The target is a cupredoxin domain-containing protein from a Chloroflexota bacterium.

Target sequence: MSASGRLLRPFATLIAASLSLGGCAGATATTTIRIEAHYSRFTPSEVTVSAGQPVHFVLRNQDPIDHEWIVGDETAHSHHRDGTEPAHSDRPTEQSMPALGFVRTTVTFDEPGEYRFICHLPGHEAYGMVGTVIVSDG

Starting antibody Fv, numbered sequentially along each chain: VH: QVQLQQSGTELKKPGASVKISCKATGYTFSFNPLEWIKQRPGHGLEWIGEINPKRRQTNYNENFKGKATFTANTSSNTVYMQLSSLTSEDSAVYYCARASYRGALDYWGQGTLVTVSA VL: DIVMTQSQKFMSTSVGDRVSVTCKASQNILNDVAWYQEKPGQSPKTLIYSASSRESGVPDRFTGSASGTDFTLTITNVQSEDLAEYFCQQNFDFPLTFGGGTKLEIK

Here is the predicted structure of the unmutated complex.
Amino acid sequence: MSASGRLLRPFATLIAASLSLGGCAGATATTTIRIEAHYSRFTPSEVTVSAGQPVHFVLRNQDPIDHEWIVGDETAHSHHRDGTEPAHSDRPTEQSMPALGFVRTTVTFDEPGEYRFICHLPGHEAYGMVGTVIVSDG
Amino acid sequence: QVQLQQSGTELKKPGASVKISCKATGYTFSFNPLEWIKQRPGHGLEWIGEINPKRRQTNYNENFKGKATFTANTSSNTVYMQLSSLTSEDSAVYYCARASYRGALDYWGQGTLVTVSA
Amino acid sequence: DIVMTQSQKFMSTSVGDRVSVTCKASQNILNDVAWYQEKPGQSPKTLIYSASSRESGVPDRFTGSASGTDFTLTITNVQSEDLAEYFCQQNFDFPLTFGGGTKLEIK
Repeated sequence: MSASGRLLRPFATLIAASLSLGGCAGATATTTIRIEAHYSRFTPSEVTVSAGQPVHFVLRNQDPIDHEWIVGDETAHSHHRDGTEPAHSDRPTEQSMPALGFVRTTVTFDEPGEYRFICHLPGHEAYGMVGTVIVSDG
Repeated sequence: QVQLQQSGTELKKPGASVKISCKATGYTFSFNPLEWIKQRPGHGLEWIGEINPKRRQTNYNENFKGKATFTANTSSNTVYMQLSSLTSEDSAVYYCARASYRGALDYWGQGTLVTVSA
Repeated sequence: DIVMTQSQKFMSTSVGDRVSVTCKASQNILNDVAWYQEKPGQSPKTLIYSASSRESGVPDRFTGSASGTDFTLTITNVQSEDLAEYFCQQNFDFPLTFGGGTKLEIK
């Protein structure tokens, strides 16, 4: 079953014809993912998306304290841990989640891999306020 | 009771700018994004974008980037939308509205009429 | 952009009737649909959120439903004060988009 030009391990063999149909659709579909912060934890804590596809995140905070949602590689997280002050910006990957509020942001992950999303408020990562975006090949 | 009070009618010439205010009362200002909506006769309702007022996180409709700019003043519970380089196509009623975490716009301002004419 | 289509621009009905306003999304948007009522001279008012949940204070004769990408606002026992324009809106993805509206006339 090496047809797979590919394939495969995981893959099951339904590849070639369906890929060509997808290409003919012509538009990039947006995936929507809802993440809730409650009891200083993210739910869901793991999501899977395709590289190159825009992801619309809806980030709802059900706690009476502010949280953060910062998504990136370990370099990005190291900078937030080591910063002299926590800063939130207009960056799609760095969102403040106001107490009992919500925000929405759109992120595209260009490269496959794992990207953690973390609340970098003091003590929250240690509580387990961490999640993962698994970005698969597009 | 939640209320969104908008500034009054604006009459402007092409090329000018205008700044519309929306004052929120009756709830905690930081809890909800505020949205801006354009309504022209025959063109329905168009979402301009939203602002999360505490940290001024914004999401703009691509069609309004460069046209609309959102700001907020948390001490007065007020958001603002500035429209630049006005043309006749900017003549419309503009609404602010509060986004609910349930997805709807649950409270609307009374609207601000902007008229752009030579 | 997600297109919300209200194919009926005008509908006419009578007091006591049942009427359905329809809205079709251009893609799957889950139940992320709201319905608004805009009476003449008034700003819009929210009727329905999450496709079928009634906003507080909205009479139970207003009902929202969904089937796939087809969304329906049903008004039973229509009253004269229901004279309005009705809009659907998706809140699944940016940009948020509205249907073109359906004007309901009461005979």

All structures and effects on binding described here are computed, not measured.

Q: How does VH Ser30Asp change affinity for the target?

A: It probably lowers it, so the starting design remains the reference, the best design so far. Ser30, in CDR-H1, only grazes target Pro98, and the aspartate variant cannot be placed reliably on the target. So slight a contact does not explain the loss.

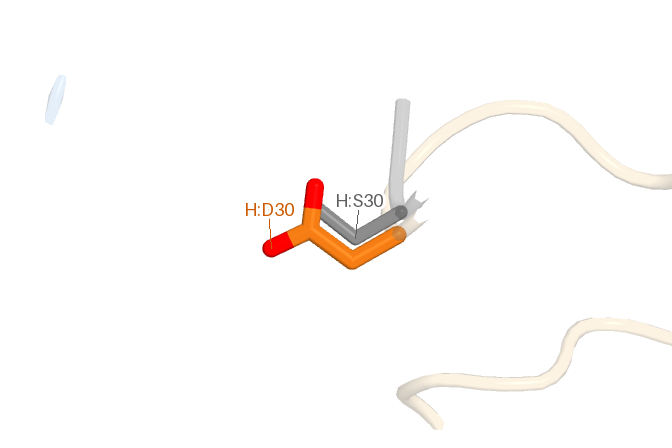
VH Ser30Asp is overlaid on the reference pose, with the old side chain gray, the new one orange, and no target residue (blue elsewhere) near enough to draw. In every panel, a dashed line is a polar contact in that particular model; the description keeps to bonds found in a majority of the models.

Q: Does binding survive VH Lys54Gly and VH Tyr101Asp intact?

A: No, it is predicted to weaken. In the reference, Lys54 in CDR-H2 forms a salt bridge with target Asp66, while Tyr101 in CDR-H3 rests against target Arg60 and Phe102. The variant has no dependable pose. Losing either the charge pair or the ring could be costly, but this trial cannot separate them.

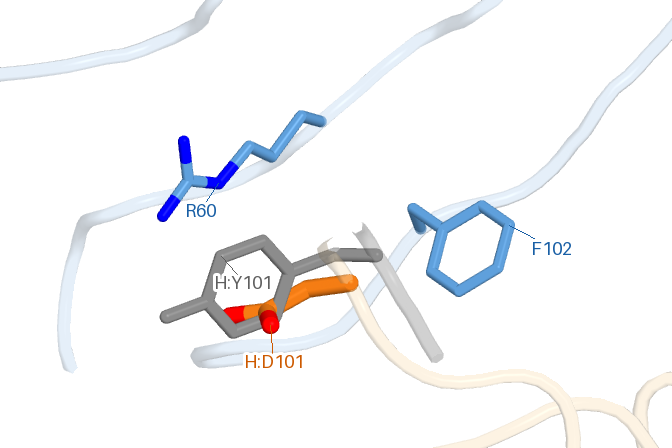
VH Tyr101Asp is overlaid on the reference pose beside target Arg60 and Phe102.

Q: Would you expect VH Arg102Tyr with VL Glu55Ala to loosen the binder's hold?

A: Yes, the modelled hold loosens. Neither Arg102 in CDR-H3 nor Glu55 in CDR-L2 touches the target consistently, and the variant's placement is uncertain, so the contacts leave this result unexplained.

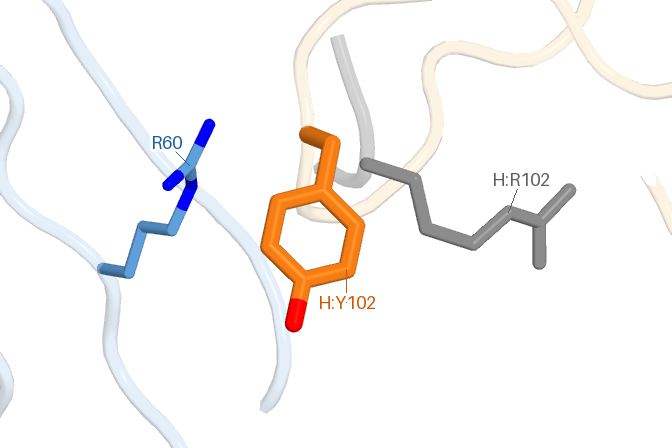
VH Arg102Tyr is shown with target Arg60.

Q: Is it true, as my colleague thinks, that the VH Arg55Asn variant binds more poorly than the reference?

A: Yes, the prediction agrees with your colleague. Arg55 in CDR-H2 lies against target Ser96, and with asparagine no clear pose emerges. The shorter, neutral side chain may be unable to reach that surface.

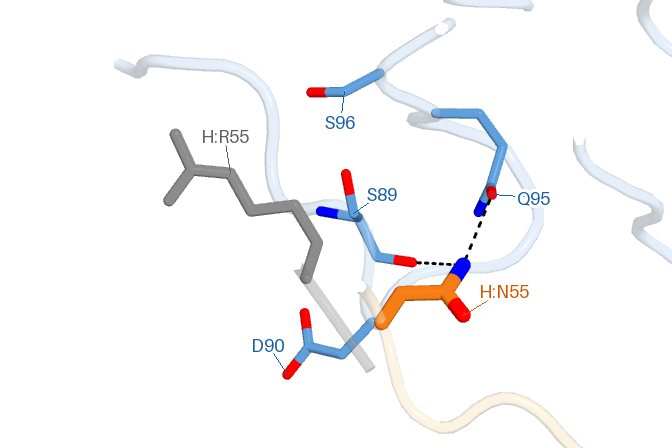
VH Arg55Asn is shown with target Ser89, Asp90, Gln95 and Ser96.

Q: Does combining VH Ser30Arg and VH Tyr101Pro enhance binding?

A: No, it reduces predicted binding. Ser30 only brushes target Pro98, whereas Tyr101 packs against target Arg60 and Phe102; the new residues cannot be located with confidence. Proline removes the aromatic ring and restricts the CDR-H3 backbone, which may matter, though the arginine could also contribute.

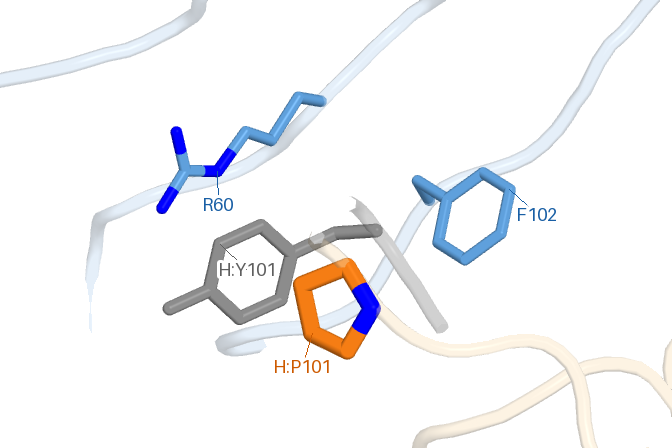
VH Tyr101Pro is overlaid on the reference pose beside target Arg60 and Phe102.

Q: Is VL Leu30Gly likely to strengthen binding?

A: Yes, the predicted gain is large, and this variant becomes the reference. Leu30 in CDR-L1 has no lasting contact, and glycine only skims target Thr31, but the binder shifts on the target.

VH Arg55 gains a salt bridge with target Asp66, the backbone of VH Tyr101 gains a hydrogen bond to target Arg34, and VL Asp32 gains one to target Thr32. In exchange, VH Asn52 leaves target Val103, and VH Gln57 and Asn59 lose their hydrogen bonds to the target backbone at Ser96 and Arg104, respectively. The benefit seems indirect: a small, flexible glycine may let the loop settle more comfortably.

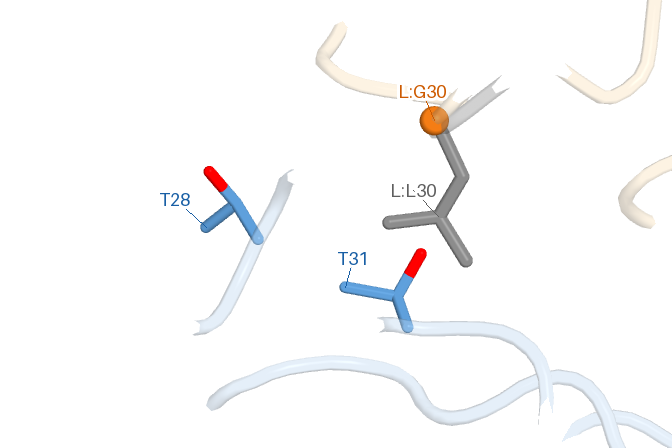
VL Leu30Gly is shown near target Thr28 and Thr31, with the previous binder overlaid on the new pose.

Q: How does VL Asp93Lys change affinity for the target?

A: It probably leaves it about the same, and the replacement is not kept. In the current reference, Asp93 in CDR-L3 packs against target Thr106 and hydrogen-bonds to it. Lysine retains only the packing. Elsewhere, VH Tyr101 gains a hydrogen bond to target Arg60, while the backbone of VL Phe92 loses one to target His56. Tolerance of a reversed charge suggests that this position does not need an acid.

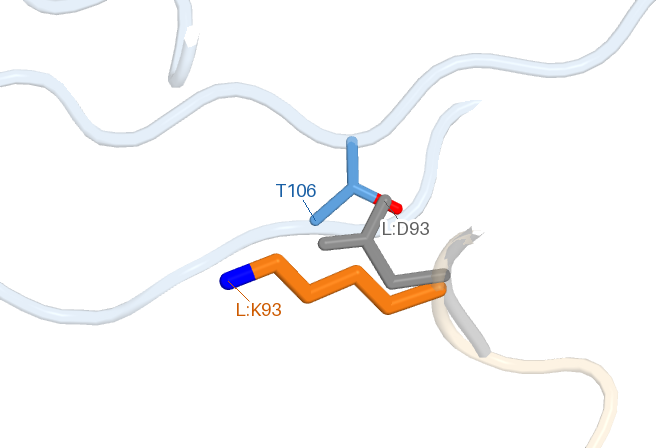
VL Asp93Lys is shown with target Thr106.

Q: Does binding survive VH Pro33Ile intact?

A: No, computed binding weakens sharply. Pro33 in CDR-H1 sits against target Phe102, and the isoleucine variant finds no reliable pose. Isoleucine is also nonpolar, so proline's compact shape or its restraint on the backbone may be what suits this spot.

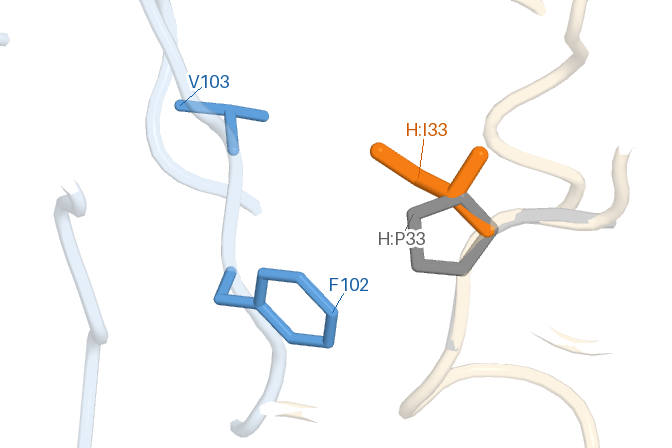
VH Pro33Ile is overlaid on the reference pose beside target Phe102 and Val103.

Q: Would you expect VH Ser100Asp to loosen the binder's hold?

A: Yes, the predicted hold is far looser. Ser100 in CDR-H3 lightly touches target Phe102 and Arg104, and the variant cannot be placed with confidence. A nearby arginine does not guarantee an aspartate a salt bridge, and there may be too little room here for a larger, charged group.

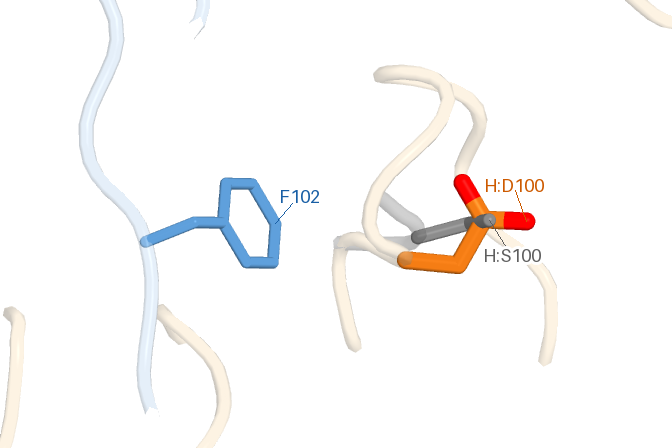
VH Ser100Asp is overlaid on the reference pose beside target Phe102.

Q: My colleague thinks the variant with VH Pro33Tyr and VL Asp93Ser binds more poorly than the reference. What is your opinion?

A: It is indeed predicted to bind far more poorly. In the reference, Pro33 meets target Phe102 and Asp93 hydrogen-bonds to target Thr106; the variant gives no trustworthy pose. The isoleucine result casts suspicion on losing the proline, but this trial alone cannot assign the blame.

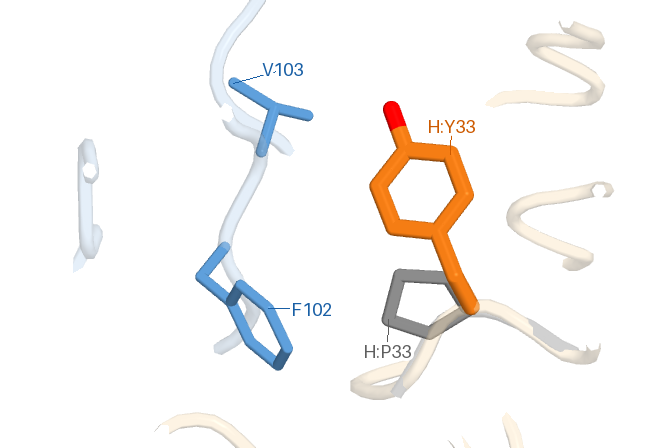
VH Pro33Tyr is overlaid on the reference pose beside target Phe102 and Val103.

Q: Does VL Asp93Ser on its own enhance binding?

A: Yes, it enhances predicted binding and joins VL Leu30Gly in the reference. Where aspartate meets target Thr106, serine hydrogen-bonds to target Thr30 and packs against target Thr30 and His56.

The pose shifts again. VH Asn52 returns to target Val103, and VH Gln57 regains its packing on target Ser96 and its hydrogen bond to that residue's backbone. The salt bridge and both hydrogen bonds gained with VL Leu30Gly are lost. A small, neutral hydroxyl side chain may fit this polar patch better. The result also points to VH Pro33Tyr as the harmful replacement in the previous trial.

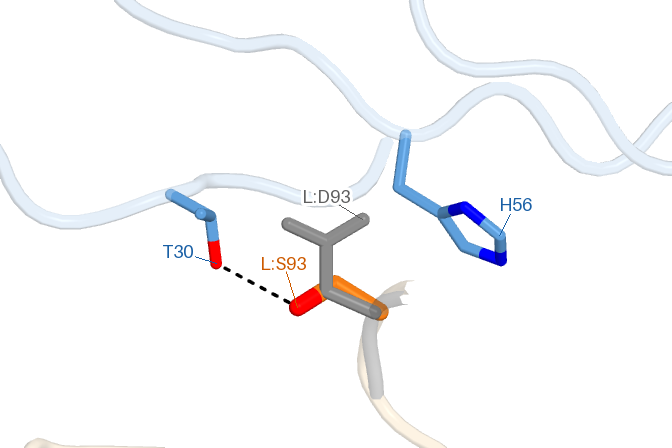
VL Asp93Ser is shown with target Thr30 and His56, with the previous binder overlaid on the new pose.

Q: Are VH Ser100Trp and VL Phe94Trp together likely to strengthen binding?

A: No, they are expected to weaken it greatly. Ser100 just reaches target Phe102, while Phe94 in CDR-L3 lies against target His56 and Arg104. No convincing pose emerges with the two tryptophans. Either bulky ring could crowd the interface, and their effects cannot be told apart.

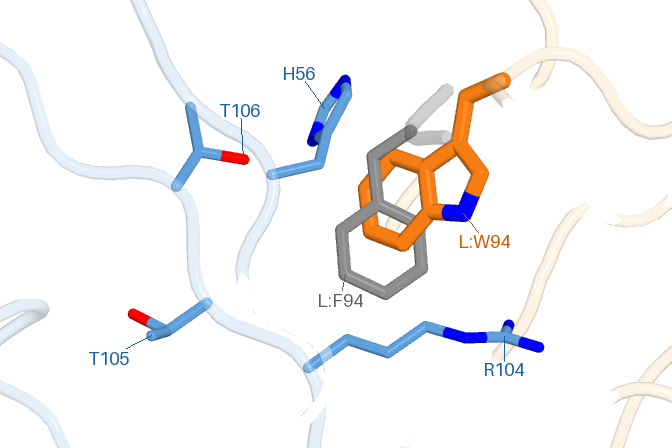
VL Phe94Trp is shown with target His56, Arg104, Thr105 and Thr106.

Q: How do VH Tyr101Asp and VH Gly103Leu together change affinity?

A: They probably raise it, and both CDR-H3 replacements enter the reference. Tyr101 packs against target Val58, Arg60 and Phe102, whereas aspartate forms a salt bridge with that arginine. Gly103 hardly reaches target Arg104, whereas leucine packs against target Val58, Phe102 and Arg104.

The pair appears to divide the work, with leucine covering the nonpolar patch that tyrosine vacates and aspartate matching the positive charge. Neither is tested alone. The earlier loss with Tyr101Asp could reflect the accompanying VH Lys54Gly, the absence of this leucine, or the different VL.

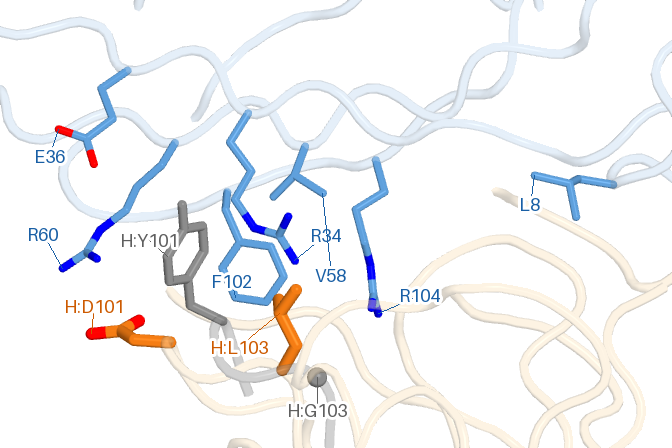
VH Tyr101Asp and Gly103Leu are shown with target residues including Val58, Arg60, Phe102 and Arg104.

Q: Does binding survive VH Leu103Ile intact?

A: No, predicted binding falls steeply. Leucine nestles against target Val58, Phe102 and Arg104, while its isomer yields no dependable pose. Isoleucine branches closer to the backbone, which suggests that shape matters here as well as hydrophobicity.

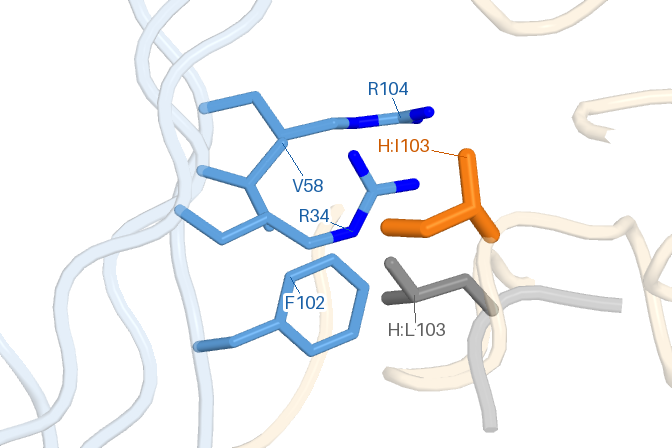
VH Leu103Ile is shown with target Arg34, Val58, Phe102 and Arg104.

Q: Would you expect VH Asn52Ile with VH Asp101Trp to loosen the binder's hold?

A: Yes, the modelled hold loosens greatly. Asn52 in CDR-H2 rests on target Val103 and Asp101 pairs with target Arg60; the variant's placement is unresolved. Tryptophan cannot keep the salt bridge, and isoleucine may fit poorly in place of asparagine, so either could be responsible.

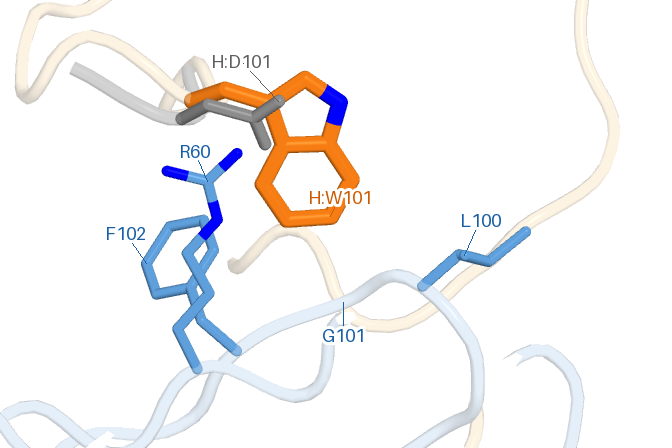
VH Asp101Trp is overlaid on the reference pose beside target Arg60, Leu100, Gly101 and Phe102.

Q: Which design is best overall?

A: It carries VH Tyr101Asp and Gly103Leu with VL Leu30Gly and Asp93Ser. It is predicted to bind far better than the starting design, with moderate confidence in its modelled interface.

Final sequence: VH: QVQLQQSGTELKKPGASVKISCKATGYTFSFNPLEWIKQRPGHGLEWIGEINPKRRQTNYNENFKGKATFTANTSSNTVYMQLSSLTSEDSAVYYCARASDRLALDYWGQGTLVTVSA VL: DIVMTQSQKFMSTSVGDRVSVTCKASQNIGNDVAWYQEKPGQSPKTLIYSASSRESGVPDRFTGSASGTDFTLTITNVQSEDLAEYFCQQNFSFPLTFGGGTKLEIK

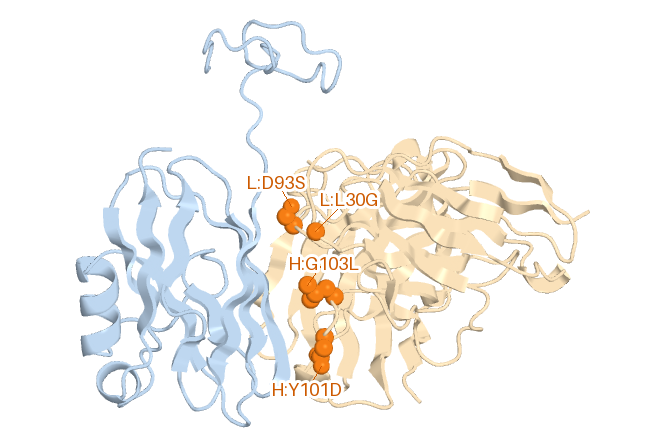
The whole final complex is shown with the target pale blue, the binder pale orange and the side chains that differ from the start as orange spheres.

Q: What does this target want from a binder?

A: The predictions favor closely fitted nonpolar side chains on the target's strands: VH Pro33 against Phe102, VH Leu103 against Val58, Phe102 and Arg104, and VL Phe94 against His56 and Arg104. Complementary charges accompany them. VH Glu35 and Glu50 pair with target Arg104, VH Asp101 with target Arg60, VL Asp32 with target Arg34, and VH Lys54 and Arg55 with target Asp66. The amides of VH Gln57 and Asn59 hydrogen-bond to the target backbone. Those amides and the three original acids are never varied, so their value is inferred from the structure alone.

The predictions also favor small residues in VL, with glycine at 30 and serine at 93. They argue against replacing VH Pro33, shortening VH Arg55, putting aspartate at VH 30, adding charge or perhaps bulk at VH 100, and treating isoleucine as interchangeable with VH Leu103.